# Designing a minibinder against a Rhodococcus muconolactone isomerase domain

The target is a muconolactone isomerase domain-containing protein from Rhodococcus, possibly one domain of it: MSTTVLYMFEARLSQGQLSNEEFYSRWLSEAEYAASLVEAGVIKSAYKVPGEHRVVVIADLDSPERIDDVIHSLPLFKNGLWPQVQHTWTPLRLYTDWTEDLKALACGRTPMRAKDAEE

The starting design is a 67-residue minibinder: SEEAEEALRARIREVIERARREGGDPIFALLDFVGDFISEEDVSSEESAAAHRLNAAYIRELREEAR

Computed backbone of the complex, before any changes:
Amino acid sequence: MSTTVLYMFEARLSQGQLSNEEFYSRWLSEAEYAASLVEAGVIKSAYKVPGEHRVVVIADLDSPERIDDVIHSLPLFKNGLWPQVQHTWTPLRLYTDWTEDLKALACGRTPMRAKDAEE
Amino acid sequence: SEEAEEALRARIREVIERARREGGDPIFALLDFVGDFISEEDVSSEESAAAHRLNAAYIRELREEAR
Repeated sequence: MSTTVLYMFEARLSQGQLSNEEFYSRWLSEAEYAASLVEAGVIKSAYKVPGEHRVVVIADLDSPERIDDVIHSLPLFKNGLWPQVQHTWTPLRLYTDWTEDLKALACGRTPMRAKDAEE
Repeated sequence: SEEAEEALRARIREVIERARREGGDPIFALLDFVGDFISEEDVSSEESAAAHRLNAAYIRELREEAR
């Protein structure tokens, strides 16, 4: 069995002392960058929360340390707004992988995964 | 412009090749470069659009090569 881990990135942007025009201009640059990453397959999907300065992104990264690489590349990081961004990263499992675990658990067994089966 | 886009392609190829020579990851070197480029104060909307298009295209190619 193989396990796929995706990351849910959640961010809330604070306007701070920026004018509306400057704040939205910097967000536009970030959004265009994110859109190119969606097109390239690095981001699987990205969403803006209506009524809030908040976004939700599902990212396909090779490893957790790539989170820092992505953050450092972001326009919001490079233009100095990152300290005004509240963010979280949550590792996710595919629900179908959890379903396979549940098949074992429902029978009182410990799930068997590819790395555990290498013995 | 077409001339500006060609110059950007040349800069991107250099970034990728430098990363390879130095044993780094060309995908993340490109990501870092593009992030810097589009964050400059005097980048036009046309230049930004070109950078985004090229970023997606080169990242897609680089990911295919790594497989």

The site is mostly helical. One target stretch supplies S29, E32, Y33, S36, L37, E39 and A40, and another supplies R66, D69, V70, H72, S73, P75 and K78. Loop residues G41, V42 and D60 to D62, with strand residue K44, complete it.

The binder starts with its second helix against target Y33, L37, K78 and the area around D69, while its third helix follows the target from E32 to G41. Each candidate is made from the parent sequence, the best design so far. All structures and outcomes here are computed, and none is measured in an assay.

## Candidate 1: L54F

Against the target, the L54F variant is predicted to perform better than the starting design. Position 54 lies in the binder's third helix, and neither leucine nor phenylalanine keeps steady contact with the target there. The ring might help the binder's own packing, but the contacts do not explain the gain. F54 is carried forward.

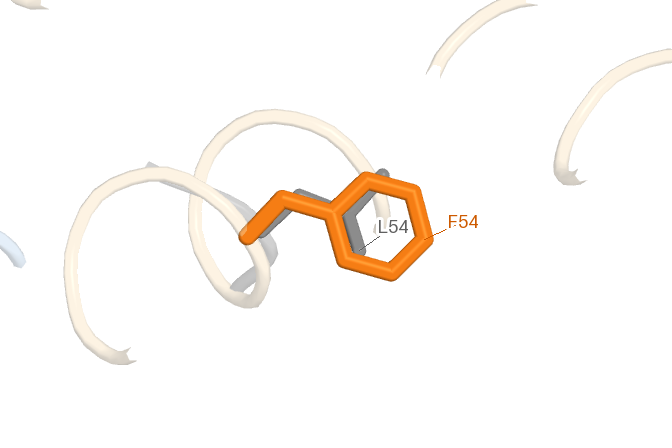
L54F, with no target residue near enough to draw; close-ups show the old side chain in gray, the new in orange and target residues in blue. These views use one predicted model apiece and draw its polar contacts as dashes; some don't hold up in repeat predictions, and the text doesn't count them.

## Candidate 2: L31M

If L31M is made, the binder is predicted to bind far better. In the second helix, leucine makes a backbone hydrogen bond with target Y33 and rests against L37. Methionine keeps both and also reaches V70. Its longer, flexible chain probably fits the nonpolar space between the two target stretches more fully. M31 joins the parent sequence.

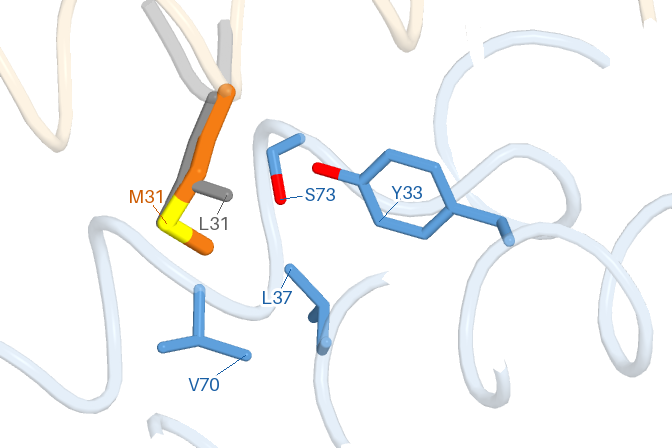
L31M with target Y33, L37, V70 and S73.

## Candidate 3: D25T and R60H

Consider D25T with R60H, which tends to worsen predicted binding. In the loop before the second helix, threonine still touches target R66 but loses aspartate's salt bridge to it. In the third helix, R60 forms a salt bridge with target E39 and a hydrogen bond to its backbone, whereas histidine only grazes A40. Either lost charge pair could be responsible, and both changes are dropped.

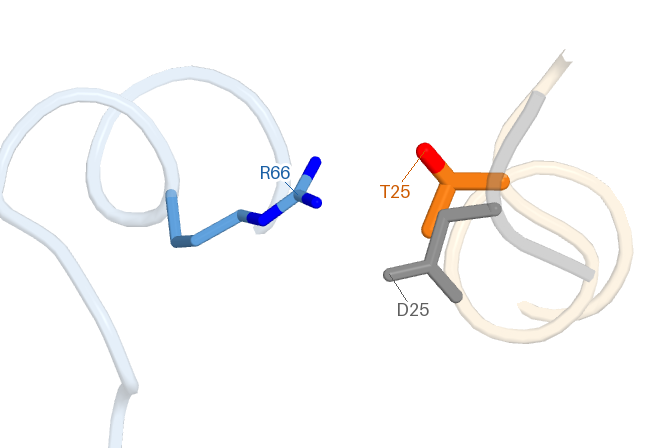
D25T with target R66.

## Candidate 4: G35L

The G35L variant is predicted to perform far worse than the parent sequence. G35, in the second helix, makes only faint contact with target Y33, S73 and K78. With leucine, the complex can no longer be modelled reliably. Glycine's lack of a side chain may be what lets this helix lie so close to the target, and it stays.

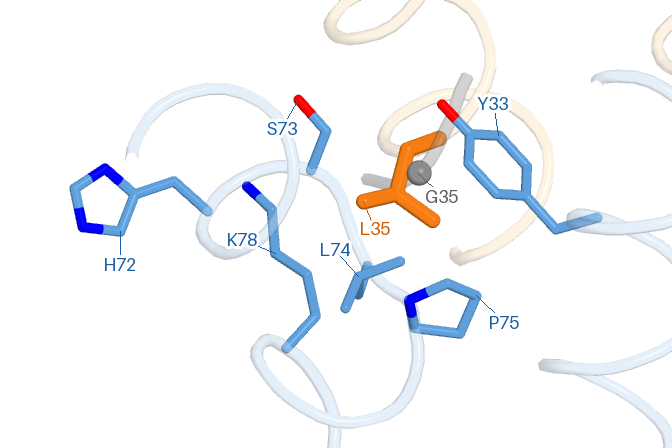
G35L with target Y33, H72, S73, L74, P75 and K78.

## Candidate 5: I59S

With I59S, the binder is expected to bind far more weakly. Both residues touch target A40 from the third helix, and binder R63 even moves away from the like-charged target K44. The contacts alone therefore explain little. A small, polar serine probably covers A40 less well than isoleucine, which is retained.

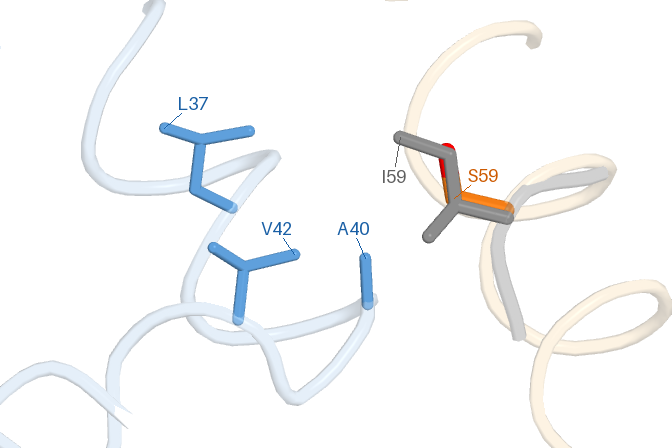
I59S with target L37, A40 and V42.

## Candidate 6: D32L and G35N

Consider D32L with G35N, which sharply worsens predicted binding. Leucine gives up the second helix's salt bridge from D32 to target K78 and only brushes H72, S73 and K78. Asparagine leans on K78 and hydrogen bonds to the S73 backbone.

Elsewhere, binder M31 loses its hydrogen bond with Y33, and binder D25 and F28 slip off R66, with D25 approaching the like-charged target D69. This suggests a displaced helix, though either change could cause it. Neither is kept.

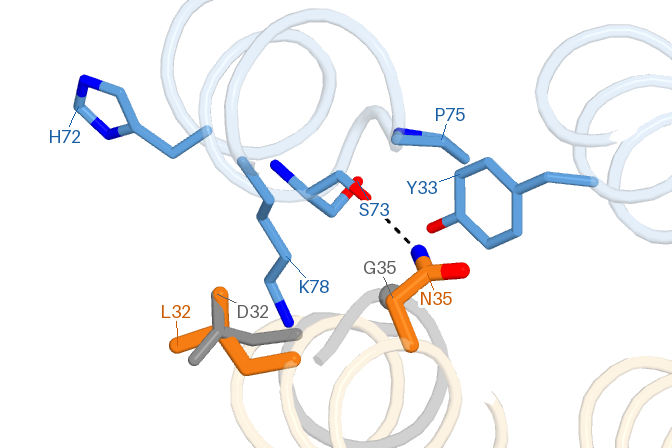
D32L and G35N with target Y33, H72, S73, P75 and K78.

## Candidate 7: H52K

Against the target, the H52K variant is predicted to perform on par with the parent sequence. Histidine, in the third helix, lies against target E32 and Y33. Lysine trades Y33 for S36 and adds a salt bridge to E32, while binder R63 loses its packing against G41. The gains and losses appear to cancel, so H52 stays.

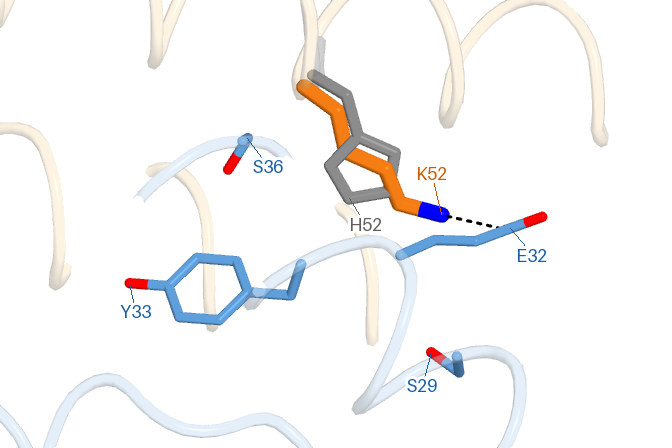
H52K with target S29, E32, Y33 and S36.

## Candidate 8: E6R

If E6R is made, the binder is expected to bind about equally well. Position 6 is in the first helix, with no lasting target contact before or after. The charge reversal is probably too remote to matter, and it is not carried forward.

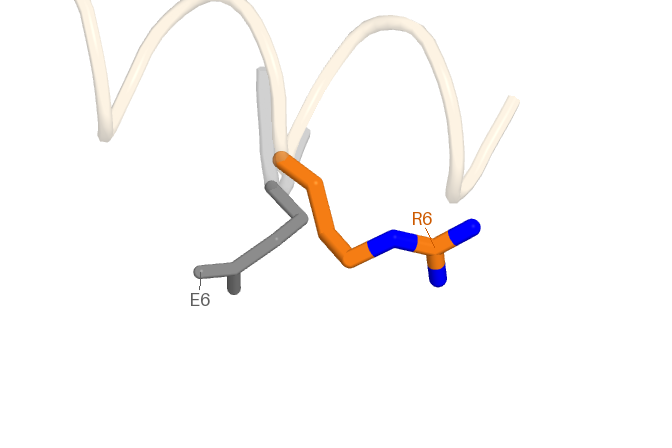
E6R, with no target residue near enough to draw.

## Candidate 9: F28V and R63E

Consider F28V with R63E, which makes predicted binding much worse. F28, early in the second helix, covers target R66 and D69, but valine reaches only D69. R63, late in the third, rests on target G41, hydrogen bonds to its backbone and forms a salt bridge with D60. Glutamate merely skims A40, and its charge is a poor match for D60.

Binder M31 also shifts toward D69, losing its Y33 hydrogen bond and L37 contact. The two changes' effects cannot be separated, and both are discarded.

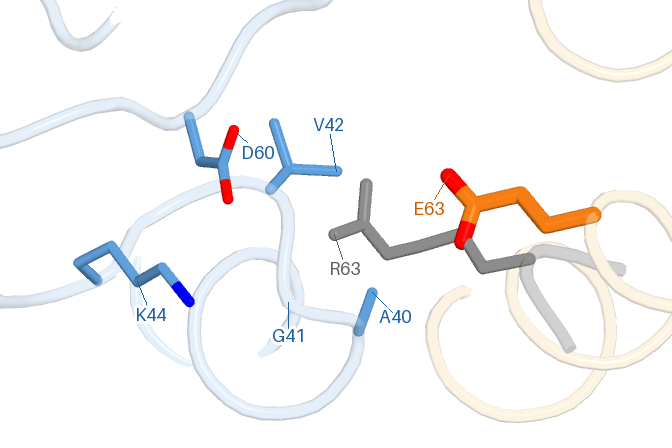
R63E with target A40, G41, V42, K44 and D60.

## Candidate 10: V34L and H52T

The variant with V34L and H52T is predicted to fall far below the parent sequence. In the second helix, leucine touches target Y33 as valine does. Threonine at 52 leaves E32 and Y33 for S36, and binder N55 loses its hydrogen bond to S36. Threonine may be too short, or leucine may crowd Y33. The parent sequence keeps V34 and H52.

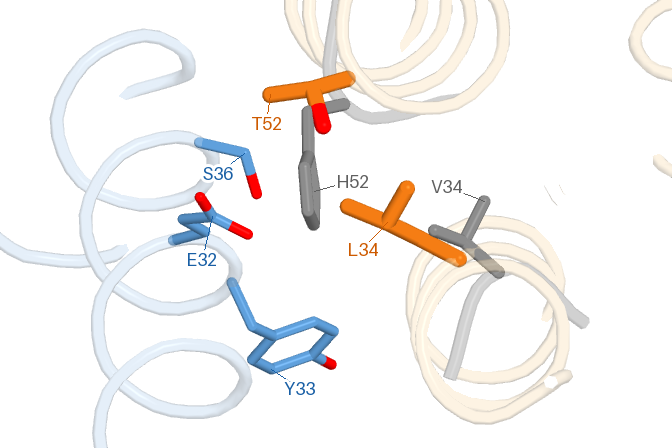
V34L and H52T with target E32, Y33 and S36.

## Candidate 11: A56G

With A56G, the binder is predicted to bind worse. Alanine's methyl group sits against target S36 and E39, midway along the third helix. Glycine hardly reaches them or A40, although binder R60 gains contact with A40. Losing the methyl probably loosens the fit and may make the helix less stable. A56 remains.

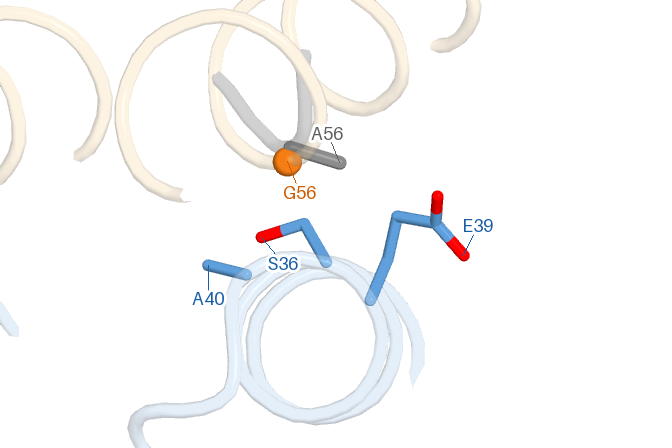
A56G with target S36, E39 and A40.

## Candidate 12: I59Y

Consider I59Y, which greatly weakens predicted binding. Tyrosine keeps target A40 and adds V42, but the second helix is disturbed: binder M31 loses its hydrogen bond with Y33, and D25 and F28 lose their packing against R66. The bulky ring may lever the binder out of position. Together with the serine result, this points to a medium-sized nonpolar residue, and I59 stays.

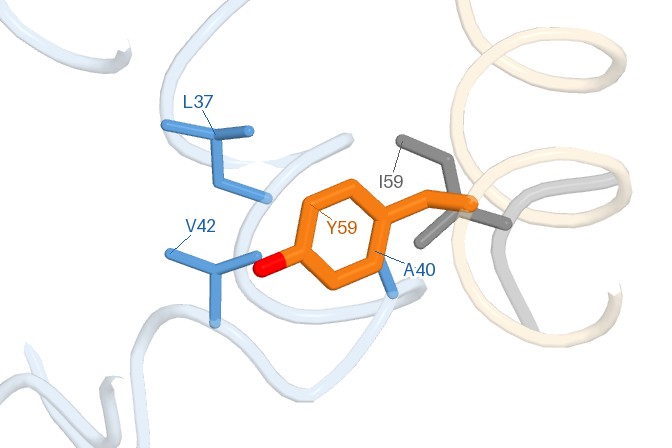
I59Y with target L37, A40 and V42.

## Candidate 13: F28Q and R60W

Against the target, the variant with F28Q and R60W is predicted to perform far worse. Glutamine keeps touching target D69 and hydrogen bonds to its backbone and to S73, but leaves R66. Tryptophan settles against A40 in place of arginine's salt bridge and hydrogen bond with E39. Binder R63 also loses its packing against G41. The new contacts seem a poor trade, though either change could dominate. Both are dropped.

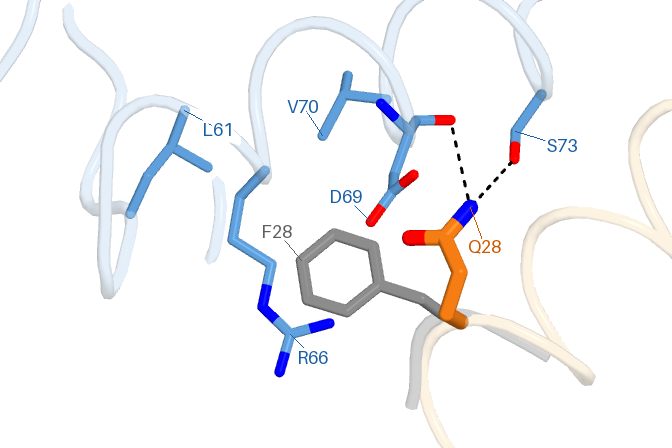
F28Q with target L61, R66, D69, V70 and S73.

## Candidate 14: A56Q

If A56Q is made, predicted binding becomes much weaker. Glutamine touches target A40 as well as S36 and E39, yet binder R63 no longer rests against G41. A longer side chain may wedge the helices apart. Since glycine also loses, the gap seems sized for alanine, which is kept.

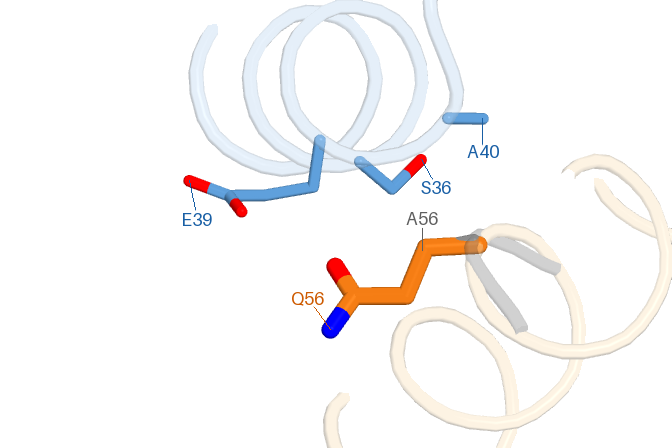
A56Q with target S36, E39 and A40.

## Candidate 15: I38N

Consider I38N, which worsens predicted binding severely. Isoleucine, late in the second helix, nestles against target Y33 and P75. With asparagine there is no trustworthy model of the complex, so its contacts are unknown. A polar amide is probably a poor partner for these two rings. I38 stays in the parent sequence.

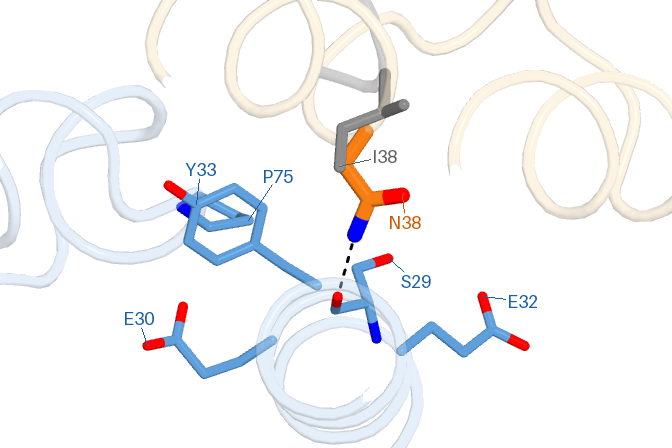
I38N with target S29, E30, E32, Y33 and P75.

## Candidate 16: G35D

The G35D variant is predicted to perform far worse than the parent sequence. Aspartate might seem a good partner for nearby target K78, but glycine's light contacts give way to an uncertain binding arrangement. Nonpolar and charged replacements both lose, as does the candidate containing asparagine, so lack of room is the likeliest explanation. G35 is retained.

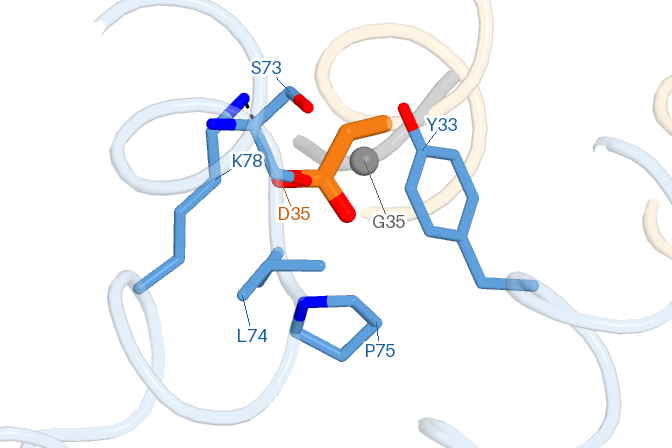
G35D with target Y33, S73, L74, P75 and K78.

## Candidate 17: F28Y and I38V

If F28Y and I38V are made, the binder is predicted to bind better. Tyrosine covers target R66 and D69 as phenylalanine does, adding a hydroxyl in polar surroundings. Valine stays nonpolar but withdraws from Y33, only lightly touching S29 and P75. The contacts offer no clear reason for the gain, and neither change is tested alone. Both enter the parent sequence.

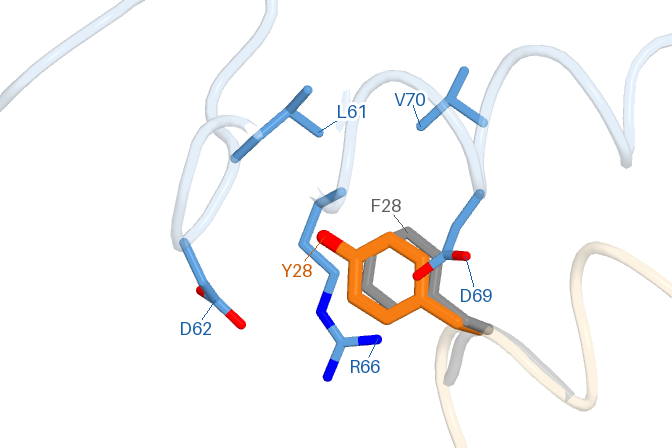
F28Y with target L61, D62, R66, D69 and V70.

## Candidate 18: R63V

Consider R63V, which tends to worsen predicted binding. In this parent sequence, arginine hydrogen bonds to the backbones of target A40 and G41, lies along G41 and V42, and forms a salt bridge with D60. Valine makes no steady contact. Arginine's reach and charge apparently outweigh its closeness to the positive target K44, so R63 stays.

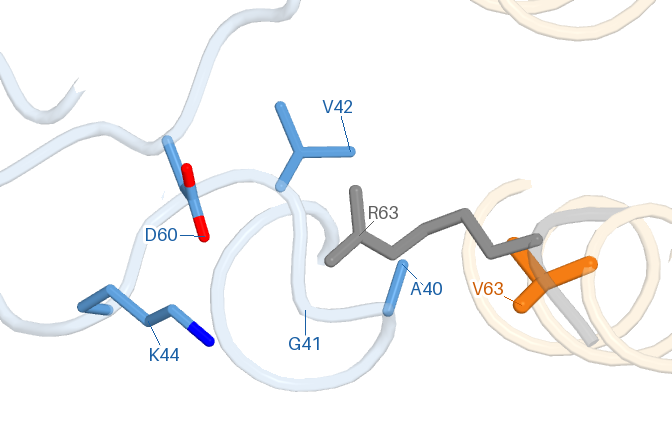
R63V with target A40, G41, V42, K44 and D60.

## Candidate 19: Y28Q

Against the target, the Y28Q variant is predicted to perform far worse than the parent sequence. Glutamine again hydrogen bonds to target S73 and the D69 backbone while abandoning R66. Like-charge approaches also disappear, from binder D25 to target D62 and from binder R63 to target K44, yet this does not rescue it. With the change now isolated, an aromatic ring across R66 and D69 looks more valuable than those hydrogen bonds. Y28 is kept.

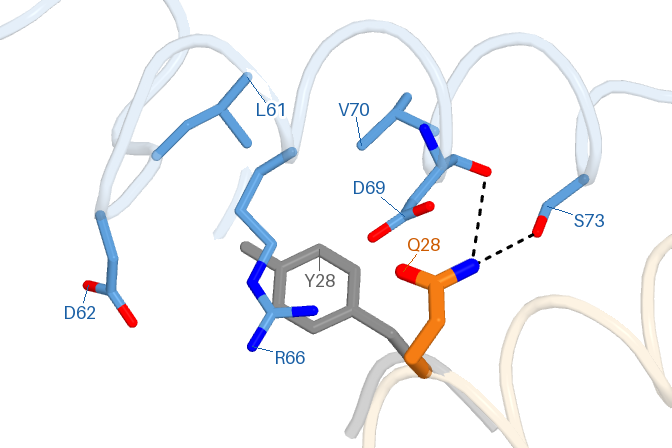
Y28Q with target L61, D62, R66, D69, V70 and S73.

## What this target wants

The best design is candidate 17, which carries F28Y, L31M, I38V and L54F. Its interface is modelled with confidence, and it is predicted to bind far better than the start.

Its sequence is: SEEAEEALRARIREVIERARREGGDPIYALMDFVGDFVSEEDVSSEESAAAHRFNAAYIRELREEAR

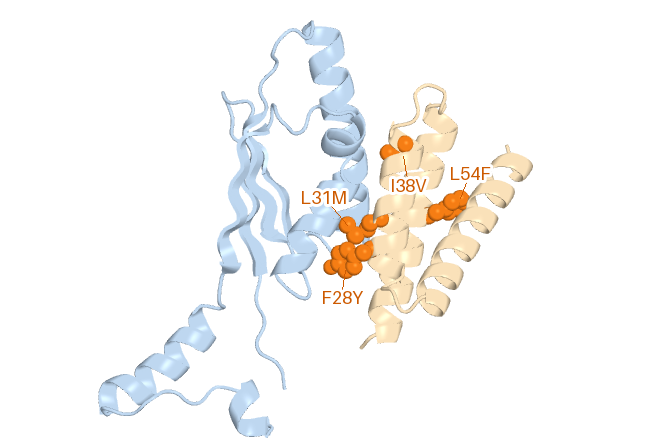
The final complex, with the target in pale blue, the binder in pale orange and side chains that differ from the start as orange spheres.

On the binder's second helix, the predictions favor an aromatic ring at 28 over target R66 and D69, methionine at 31 reaching L37 and V70, glycine at 35, and a nonpolar residue at 38 near P75. On the third, they favor alanine at 56 against target S36 and E39, isoleucine at 59 on A40, and arginine at 63 reaching the G41 backbone and D60. Histidine or lysine serves at 52, and phenylalanine helps at 54 without steady target contact.

The best design also keeps salt bridges from binder D25 to target R66 and from D32 and D36 to target K78, plus a hydrogen bond from binder R60 to the E39 backbone. These look worth preserving, although D25, D32 and R60 are changed only in pairs and D36 is never changed.

The predictions argue against adding a side chain at 35, shrinking or enlarging 56 or 59, and placing a polar amide at 28 or 38. Extra contacts or hydrogen bonds are no guarantee of a gain here, and the favored side chains are those whose size appears to let both helices sit against the target together.